The target is a transcriptional regulator from Alphaproteobacteria, or possibly one domain of it: MLSGIQIKMARSALDWSLKDLADACGLSEKTIRRLESERMIQSTTVKTLTLVKSTLEAAGIEFLGTPDDRPGIRIGRPSSKCE

The starting binder is a nanobody (VHH): QVQLVESGGGLVQAGGTLKLSCAASGSISSFIALAWYRQAPGKQRELVASIGIVGNTVYADSVKGRFTISKDNAENTLYLRMNSLKPEDTAVYYCKAKYLFGGVREDYWGQGTQVTVSS

Here is the predicted structure of the unmutated complex.
Amino acid sequence: MLSGIQIKMARSALDWSLKDLADACGLSEKTIRRLESERMIQSTTVKTLTLVKSTLEAAGIEFLGTPDDRPGIRIGRPSSKCE
Amino acid sequence: QVQLVESGGGLVQAGGTLKLSCAASGSISSFIALAWYRQAPGKQRELVASIGIVGNTVYADSVKGRFTISKDNAENTLYLRMNSLKPEDTAVYYCKAKYLFGGVREDYWGQGTQVTVSS
Repeated sequence: MLSGIQIKMARSALDWSLKDLADACGLSEKTIRRLESERMIQSTTVKTLTLVKSTLEAAGIEFLGTPDDRPGIRIGRPSSKCE
Repeated sequence: QVQLVESGGGLVQAGGTLKLSCAASGSISSFIALAWYRQAPGKQRELVASIGIVGNTVYADSVKGRFTISKDNAENTLYLRMNSLKPEDTAVYYCKAKYLFGGVREDYWGQGTQVTVSS
């Protein structure tokens, strides 16, 4: 479960534009903007939220908390277990 | 500075198959997205297929079910397998890589490879 602000935090921490995140996910900028505007992301498909979350995690973001309890992020290394 | 070189284009009859390759001079695992675009004469360059950092794929409606994008990080190569080719698939096909590192945003393009599908 993510909030839109957590996605925006993650994208900003990576210095990614809306277009950069959209391209990485294979989604439209409109879709990303919509997700970022929601306090608690209500997804009619788990796939869209999961795709955005896993993309940002692969780029080095760790999501913390929940939309209702200290929503945040931690910046780590891009996804590579053999570091 | 990454160079992309496409290969595998050519002349093929309708219904035929081609496999395009795009060799990168550096690691492709650091690109946030890799894609194939095509441009027919007199038309704008259009997205054919893309593959993201987690392996997610996107296809233009006109090629779904016929084309398959894939990548090989060990060989630093992006692929496009094209089946059931039609004359309307005739175009120059371009490889694109989108890089983001240390605040740098770069799009890299190959020089293109011609695909011609005869009826």

The site takes in a helix carrying the acidic target residues D20 and D23, followed by A24 and C25. D15 and W16 lie in the loop before it, G26 and L27 in the loop after it, and another helix presents L51, S54, T55, A58 and A59. The nanobody sets CDR1 against W16, D20 and A24, CDR2 against C25, G26 and that other helix, and CDR3 against W16 and the aspartates. Numbering runs sequentially along each chain, not by an antibody scheme. The structures and the effect of every change are computed predictions, not measurements.

The first round is L100F in CDR3, where the leucine rests against the target's W16. Predicted binding is weaker, and the variant has no reliable placement on the target. An aromatic ring might seem a natural partner for tryptophan, but there is probably too little room for one here.

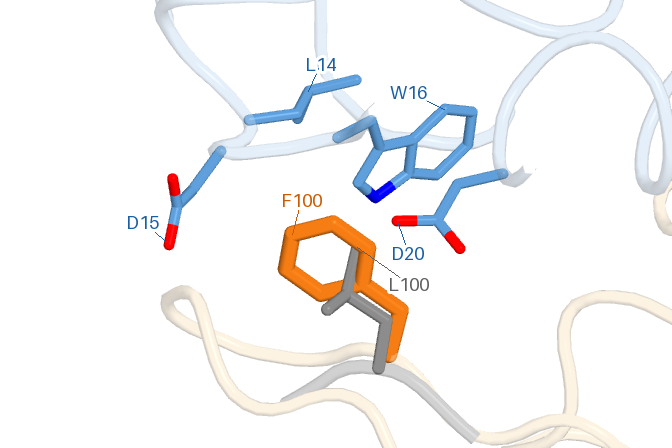
L100F laid onto the starting pose near target L14, D15, W16 and D20, with the old side chain gray, the new one orange and the target's residues blue. Here and below, any dashes link polar atoms that lie close in one sampled model; the discussion ignores those that don't recur across predictions.

K98T changes a CDR3 lysine that lies along target D20 and forms salt bridges with both D20 and D23. The design ranks lower, and its binding geometry becomes uncertain. Threonine is short and neutral, so the likely cost is the lost pairing with those two carboxylates.

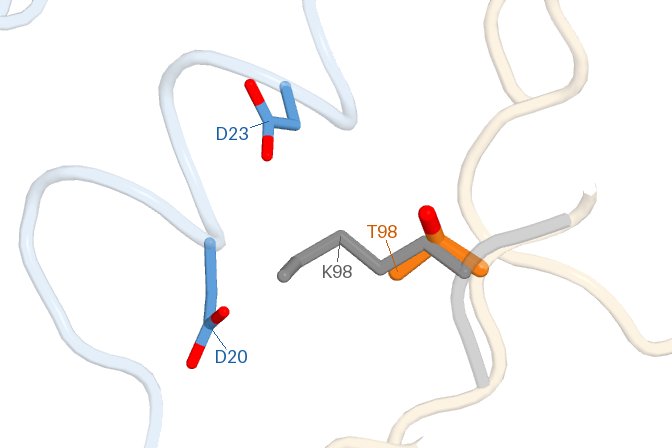
K98T beside target D20 and D23.

In CDR1, I32Y replaces an isoleucine nestled among target W16, D20 and A24. This is predicted to impair binding severely. No dependable pose emerges, and I suspect the long phenolic side chain cannot fit the space. The starting design remains the current lead.

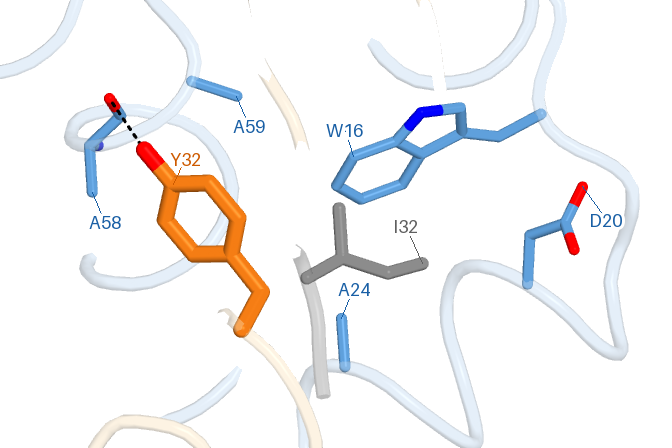
I32Y among target W16, D20, A24, A58 and A59.

N56G removes a CDR2 side chain that hydrogen-bonds to the backbone of target C25 and touches L51. Predicted binding is stronger, and this becomes the current lead. The glycine only grazes C25, G26 and L51, but binder I53 now meets target A24 and makes a backbone-to-backbone hydrogen bond with it, while binder A33 reaches D23. Binder R105 loses its bond to the D15 backbone. Removing the side chain seems to let CDR2 settle closer to the helix.

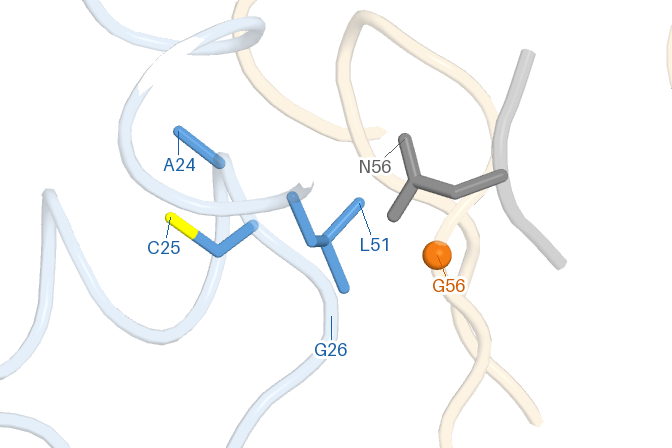
N56G near target A24, C25, G26 and L51.

With G56 in place, I32L swaps the isoleucine against target W16, D20 and A24 for its isomer. The variant is expected to be a weaker binder. Leucine keeps W16 and A24 but touches D23 instead of D20. Since size and hydrophobicity hardly differ, the position of the branch probably matters.

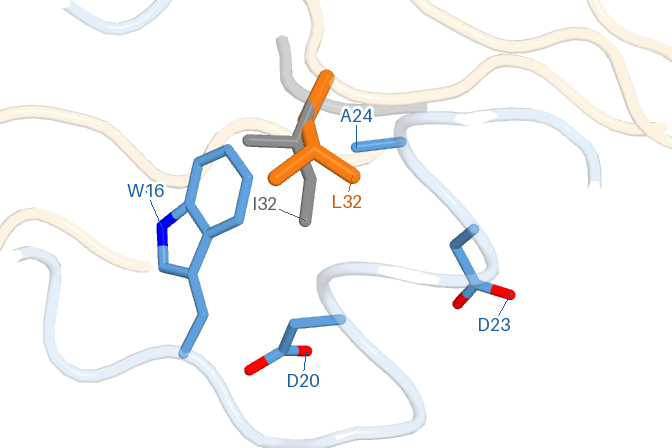
I32L with target W16, D20, D23 and A24.

F101Y adds a hydroxyl to a CDR3 ring that only brushes target W16. The design ranks about the same, and phenylalanine stays. The tyrosine makes no consistent contact, which suggests the hydroxyl finds no partner.

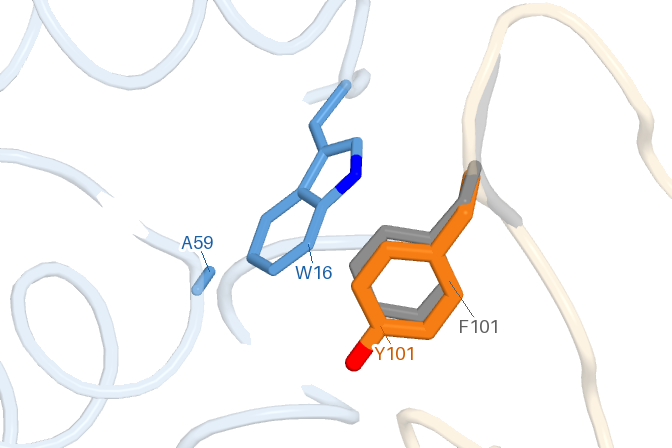
F101Y near target W16 and A59.

R105V replaces the CDR3 arginine that forms a salt bridge with target D20. Predicted binding is much weaker, with no well-defined arrangement of the complex. As at binder position 98, a short neutral residue cannot pair with aspartate, and that pairing may help hold CDR3 in place.

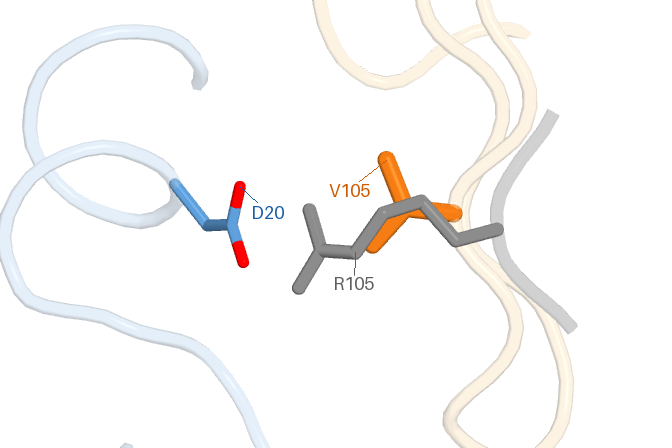
R105V beside target D20.

I53A shortens the CDR2 residue that lies against target A24 and shares a backbone hydrogen bond with it. It ranks lower than the current lead. The hydrogen bond survives but the packing against A24 goes, so the side chain appears to contribute something of its own.

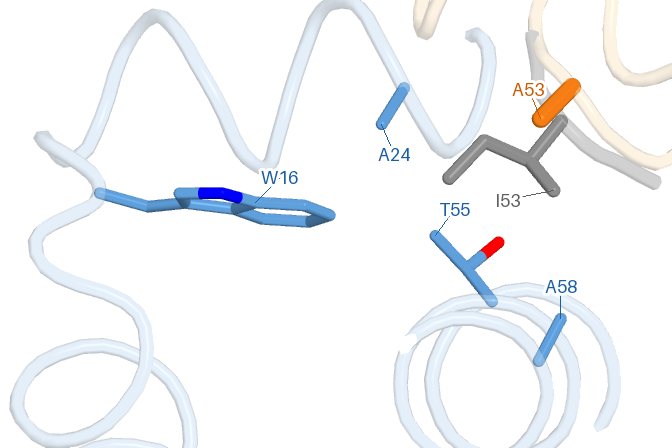
I53A with target W16, A24, T55 and A58.

I53M gives that same isoleucine on target A24 a longer, unbranched replacement. The change is predicted to improve binding and joins N56G in the current lead. Methionine keeps both interactions with A24 and also reaches T55 and A58. Binder V54 picks up target L51, and R105 regains its bond to the D15 backbone. A flexible chain is plausibly better at spanning the two helices.

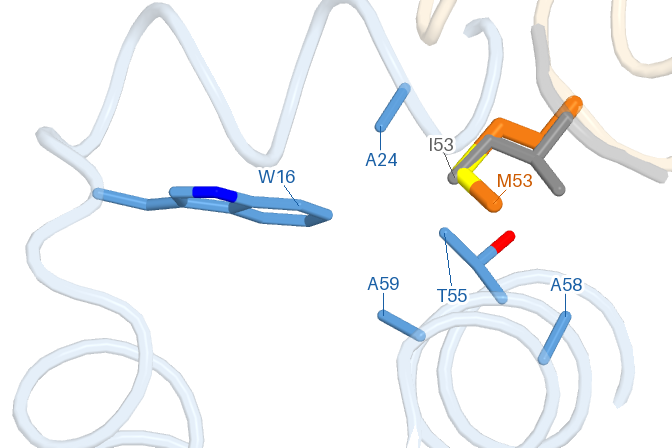
I53M with target W16, A24, T55, A58 and A59.

G56Y puts a large ring where glycine skims target C25, G26 and L51. The design ranks far lower and cannot be placed on the target with confidence. If CDR2 needs to lie close here, a tyrosine would be in the way.

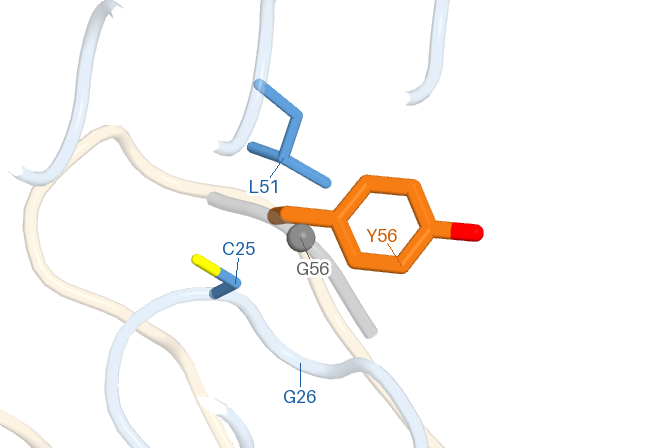
G56Y near target C25, G26 and L51.

L100A trims a leucine that, in the current lead, touches target W16 and D20 while its backbone hydrogen-bonds to W16. The variant is expected to be a stronger binder, and the change is carried forward. Alanine gives up the packing and keeps the hydrogen bond. Taken with the phenylalanine result, this suggests that the backbone does the useful work and that side-chain bulk hinders the fit.

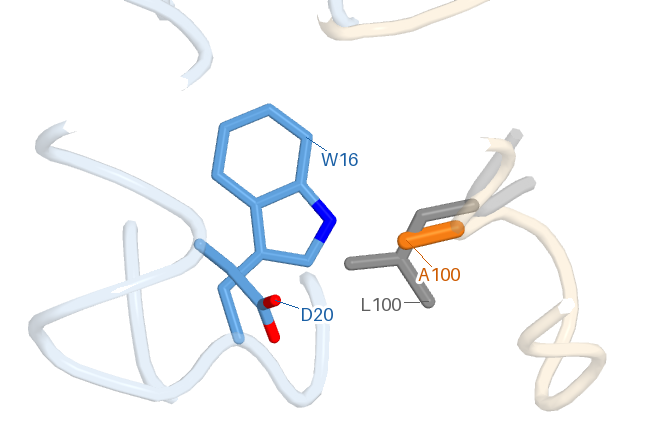
L100A beside target W16 and D20.

G56S introduces a small polar side chain at the glycine lying lightly over target C25, G26 and L51. Predicted binding is weaker. Serine hydrogen-bonds to the C25 backbone and touches L51, much as asparagine did, but binder V54 loses L51 and binder V58 loses its contact with target L27. The local bond apparently comes at the expense of how the rest of the loop sits.

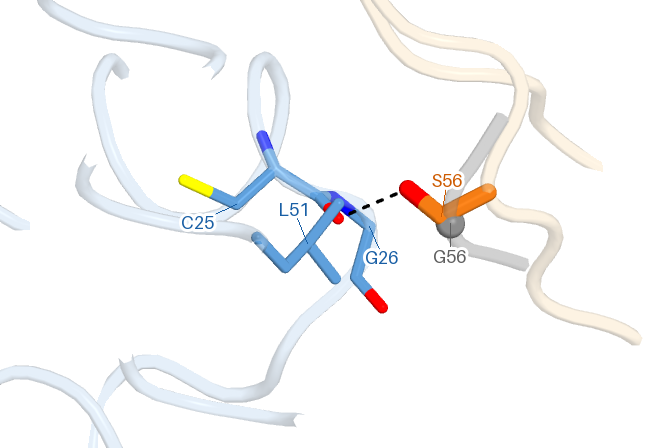
G56S near target C25, G26 and L51.

I32R brings a positive charge to the isoleucine's place among target W16, D20 and A24. It is predicted to impair binding greatly. Arginine retains those contacts and forms salt bridges with D20 and D23, yet binder K98 loses its bridge to D20. My reading is that the arginine competes for carboxylates that already have partners, while putting a charge in a spot better suited to hydrocarbon.

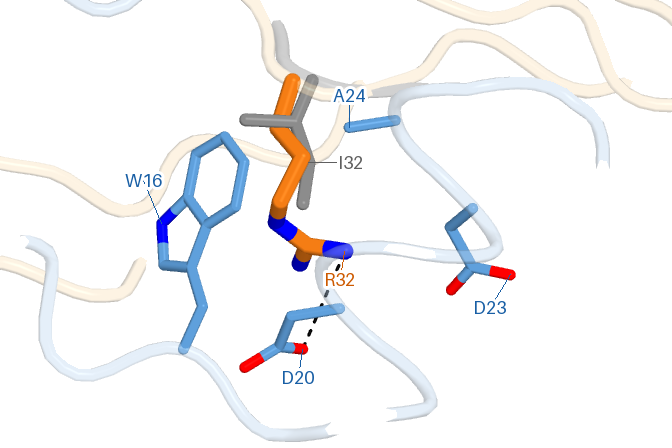
I32R with target W16, D20, D23 and A24.

M53F replaces a methionine that now contacts target A24, T55, A58 and A59, with its backbone bonded to A24. The design ranks lower. Phenylalanine keeps all of these interactions, but binder V54 trades target L51 for T55, and V58 lets go of L27. The rigid ring may be accommodated only by shifting its neighbours.

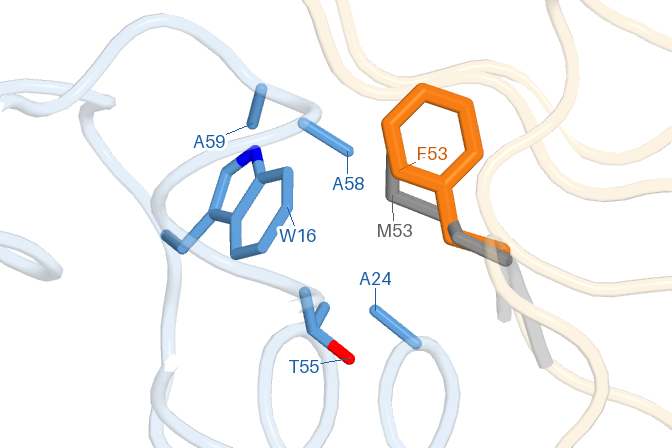
M53F with target W16, A24, T55, A58 and A59.

R105K exchanges one basic residue for another where arginine pairs with target D20 and hydrogen-bonds to the D15 backbone. Predicted binding is essentially unchanged, and arginine is retained. Lysine makes both interactions. Set beside valine, this implies that the position needs reach and positive charge more than the guanidinium group itself.

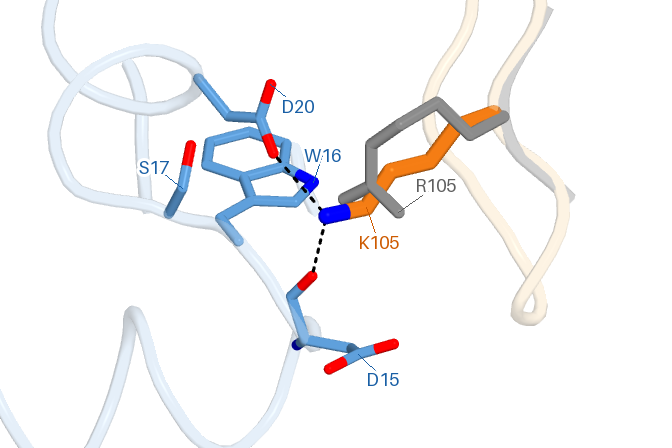
R105K with target D15, W16, S17 and D20.

A33S adds a hydroxyl to the CDR1 alanine resting on target D23. It ranks about level with the current lead and is not adopted. Serine touches D23 in turn, with no sign of a new hydrogen bond.

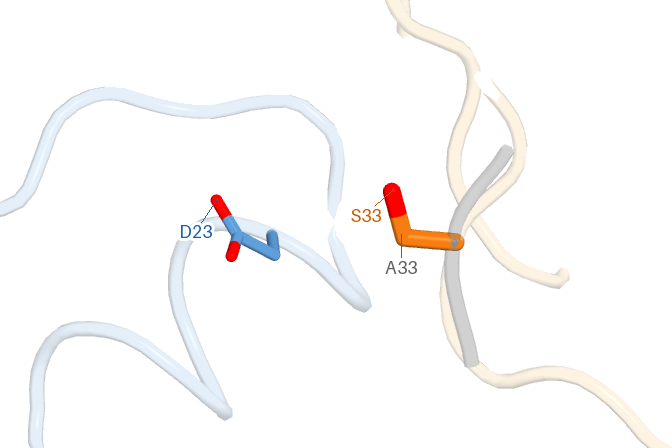
A33S beside target D23.

G102R places a long, charged side chain at a CDR3 glycine with no persistent target contact. Predicted binding hardly moves, so glycine stays. The arginine finds no lasting partner either, presumably because it sits too far from the aspartates.

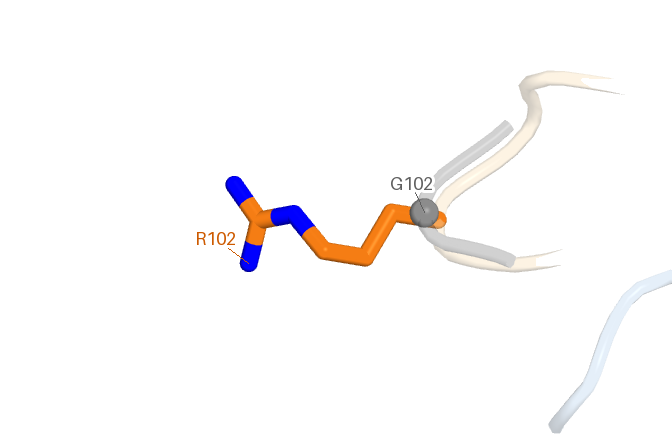
G102R, with no target residue close enough to be drawn.

A33Y puts an aromatic ring in place of the alanine against target D23. The variant is expected to bind about as well, and alanine is kept. Tyrosine still touches D23, though binder V58 loses target L27. That alanine, serine and tyrosine are all tolerated suggests there is open space beside this position.

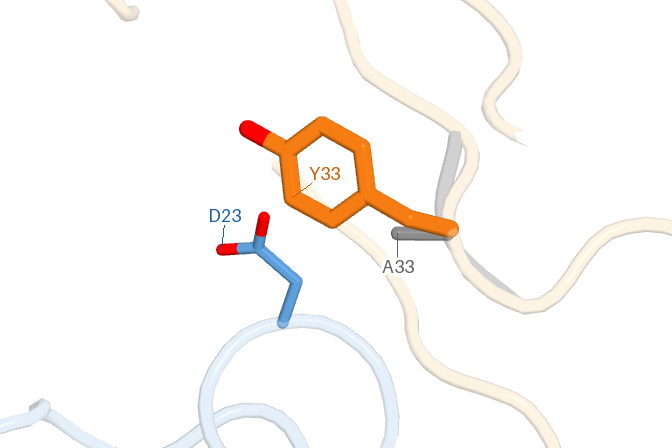
A33Y beside target D23.

G56T sets a beta-branched residue at the glycine that just reaches target C25, G26 and L51. Predicted binding is much weaker. Threonine presses against all three and hydrogen-bonds to the C25 backbone, while binder V54 and V58 lose L51 and L27. The pattern resembles serine's, and the extra methyl group probably props the loop away more firmly.

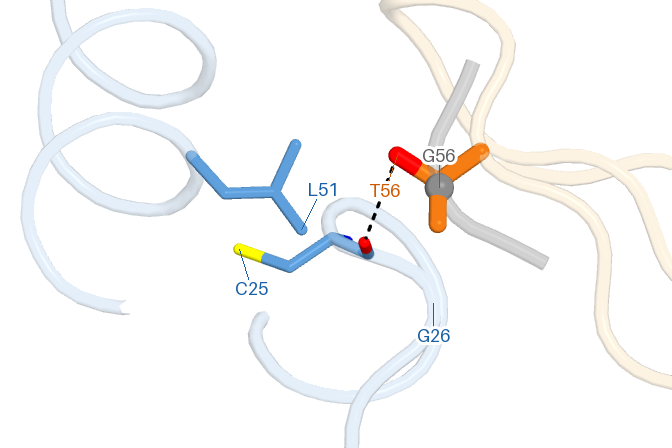
G56T near target C25, G26 and L51.

The best design overall carries N56G, I53M and L100A, ranks far higher than the start, and has a confidently predicted interface: QVQLVESGGGLVQAGGTLKLSCAASGSISSFIALAWYRQAPGKQRELVASIGMVGGTVYADSVKGRFTISKDNAENTLYLRMNSLKPEDTAVYYCKAKYAFGGVREDYWGQGTQVTVSS

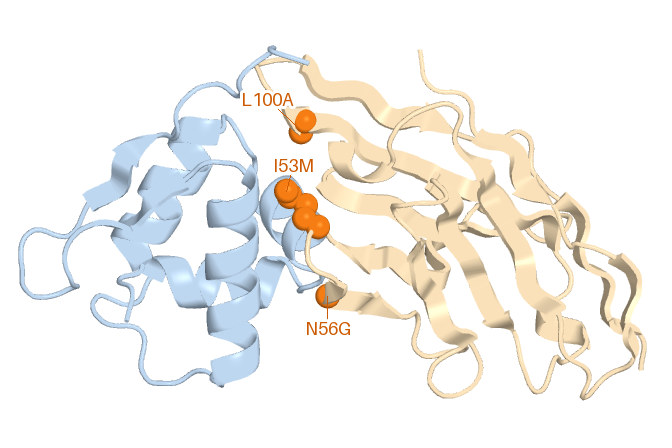
The whole final complex, with the target pale blue, the binder pale orange and the side chains that differ from the start as orange spheres.

For this target, the predictions favor long, basic side chains at binder positions 98 and 105. K98 pairs with target D20 and D23, and either arginine or lysine at 105 engages D20 and the D15 backbone. They favor isoleucine at binder position 32, against target W16, D20 and A24, over leucine and especially over tyrosine or arginine. In CDR2 they favor a flexible methionine at 53, bonded through its backbone to target A24 and reaching T55, A58 and A59. Alongside it, binder V54 covers L51 and S54 and binder V58 covers G26 and L27, though neither valine is varied here.

Two binder positions do best when small: glycine at 56, over target C25 and G26, and alanine at 100, whose backbone bonds to W16. Neighbouring F101 lies against target W16 and A59 in the best design, but the changes tried there, at 33 and at 102 make little predicted difference. What the predictions disfavor is bulk at 56 or 100, a stub or a rigid ring at 53, short neutral residues at 98 or 105, and a new hydrogen bond or salt bridge that costs the surrounding residues their own contacts.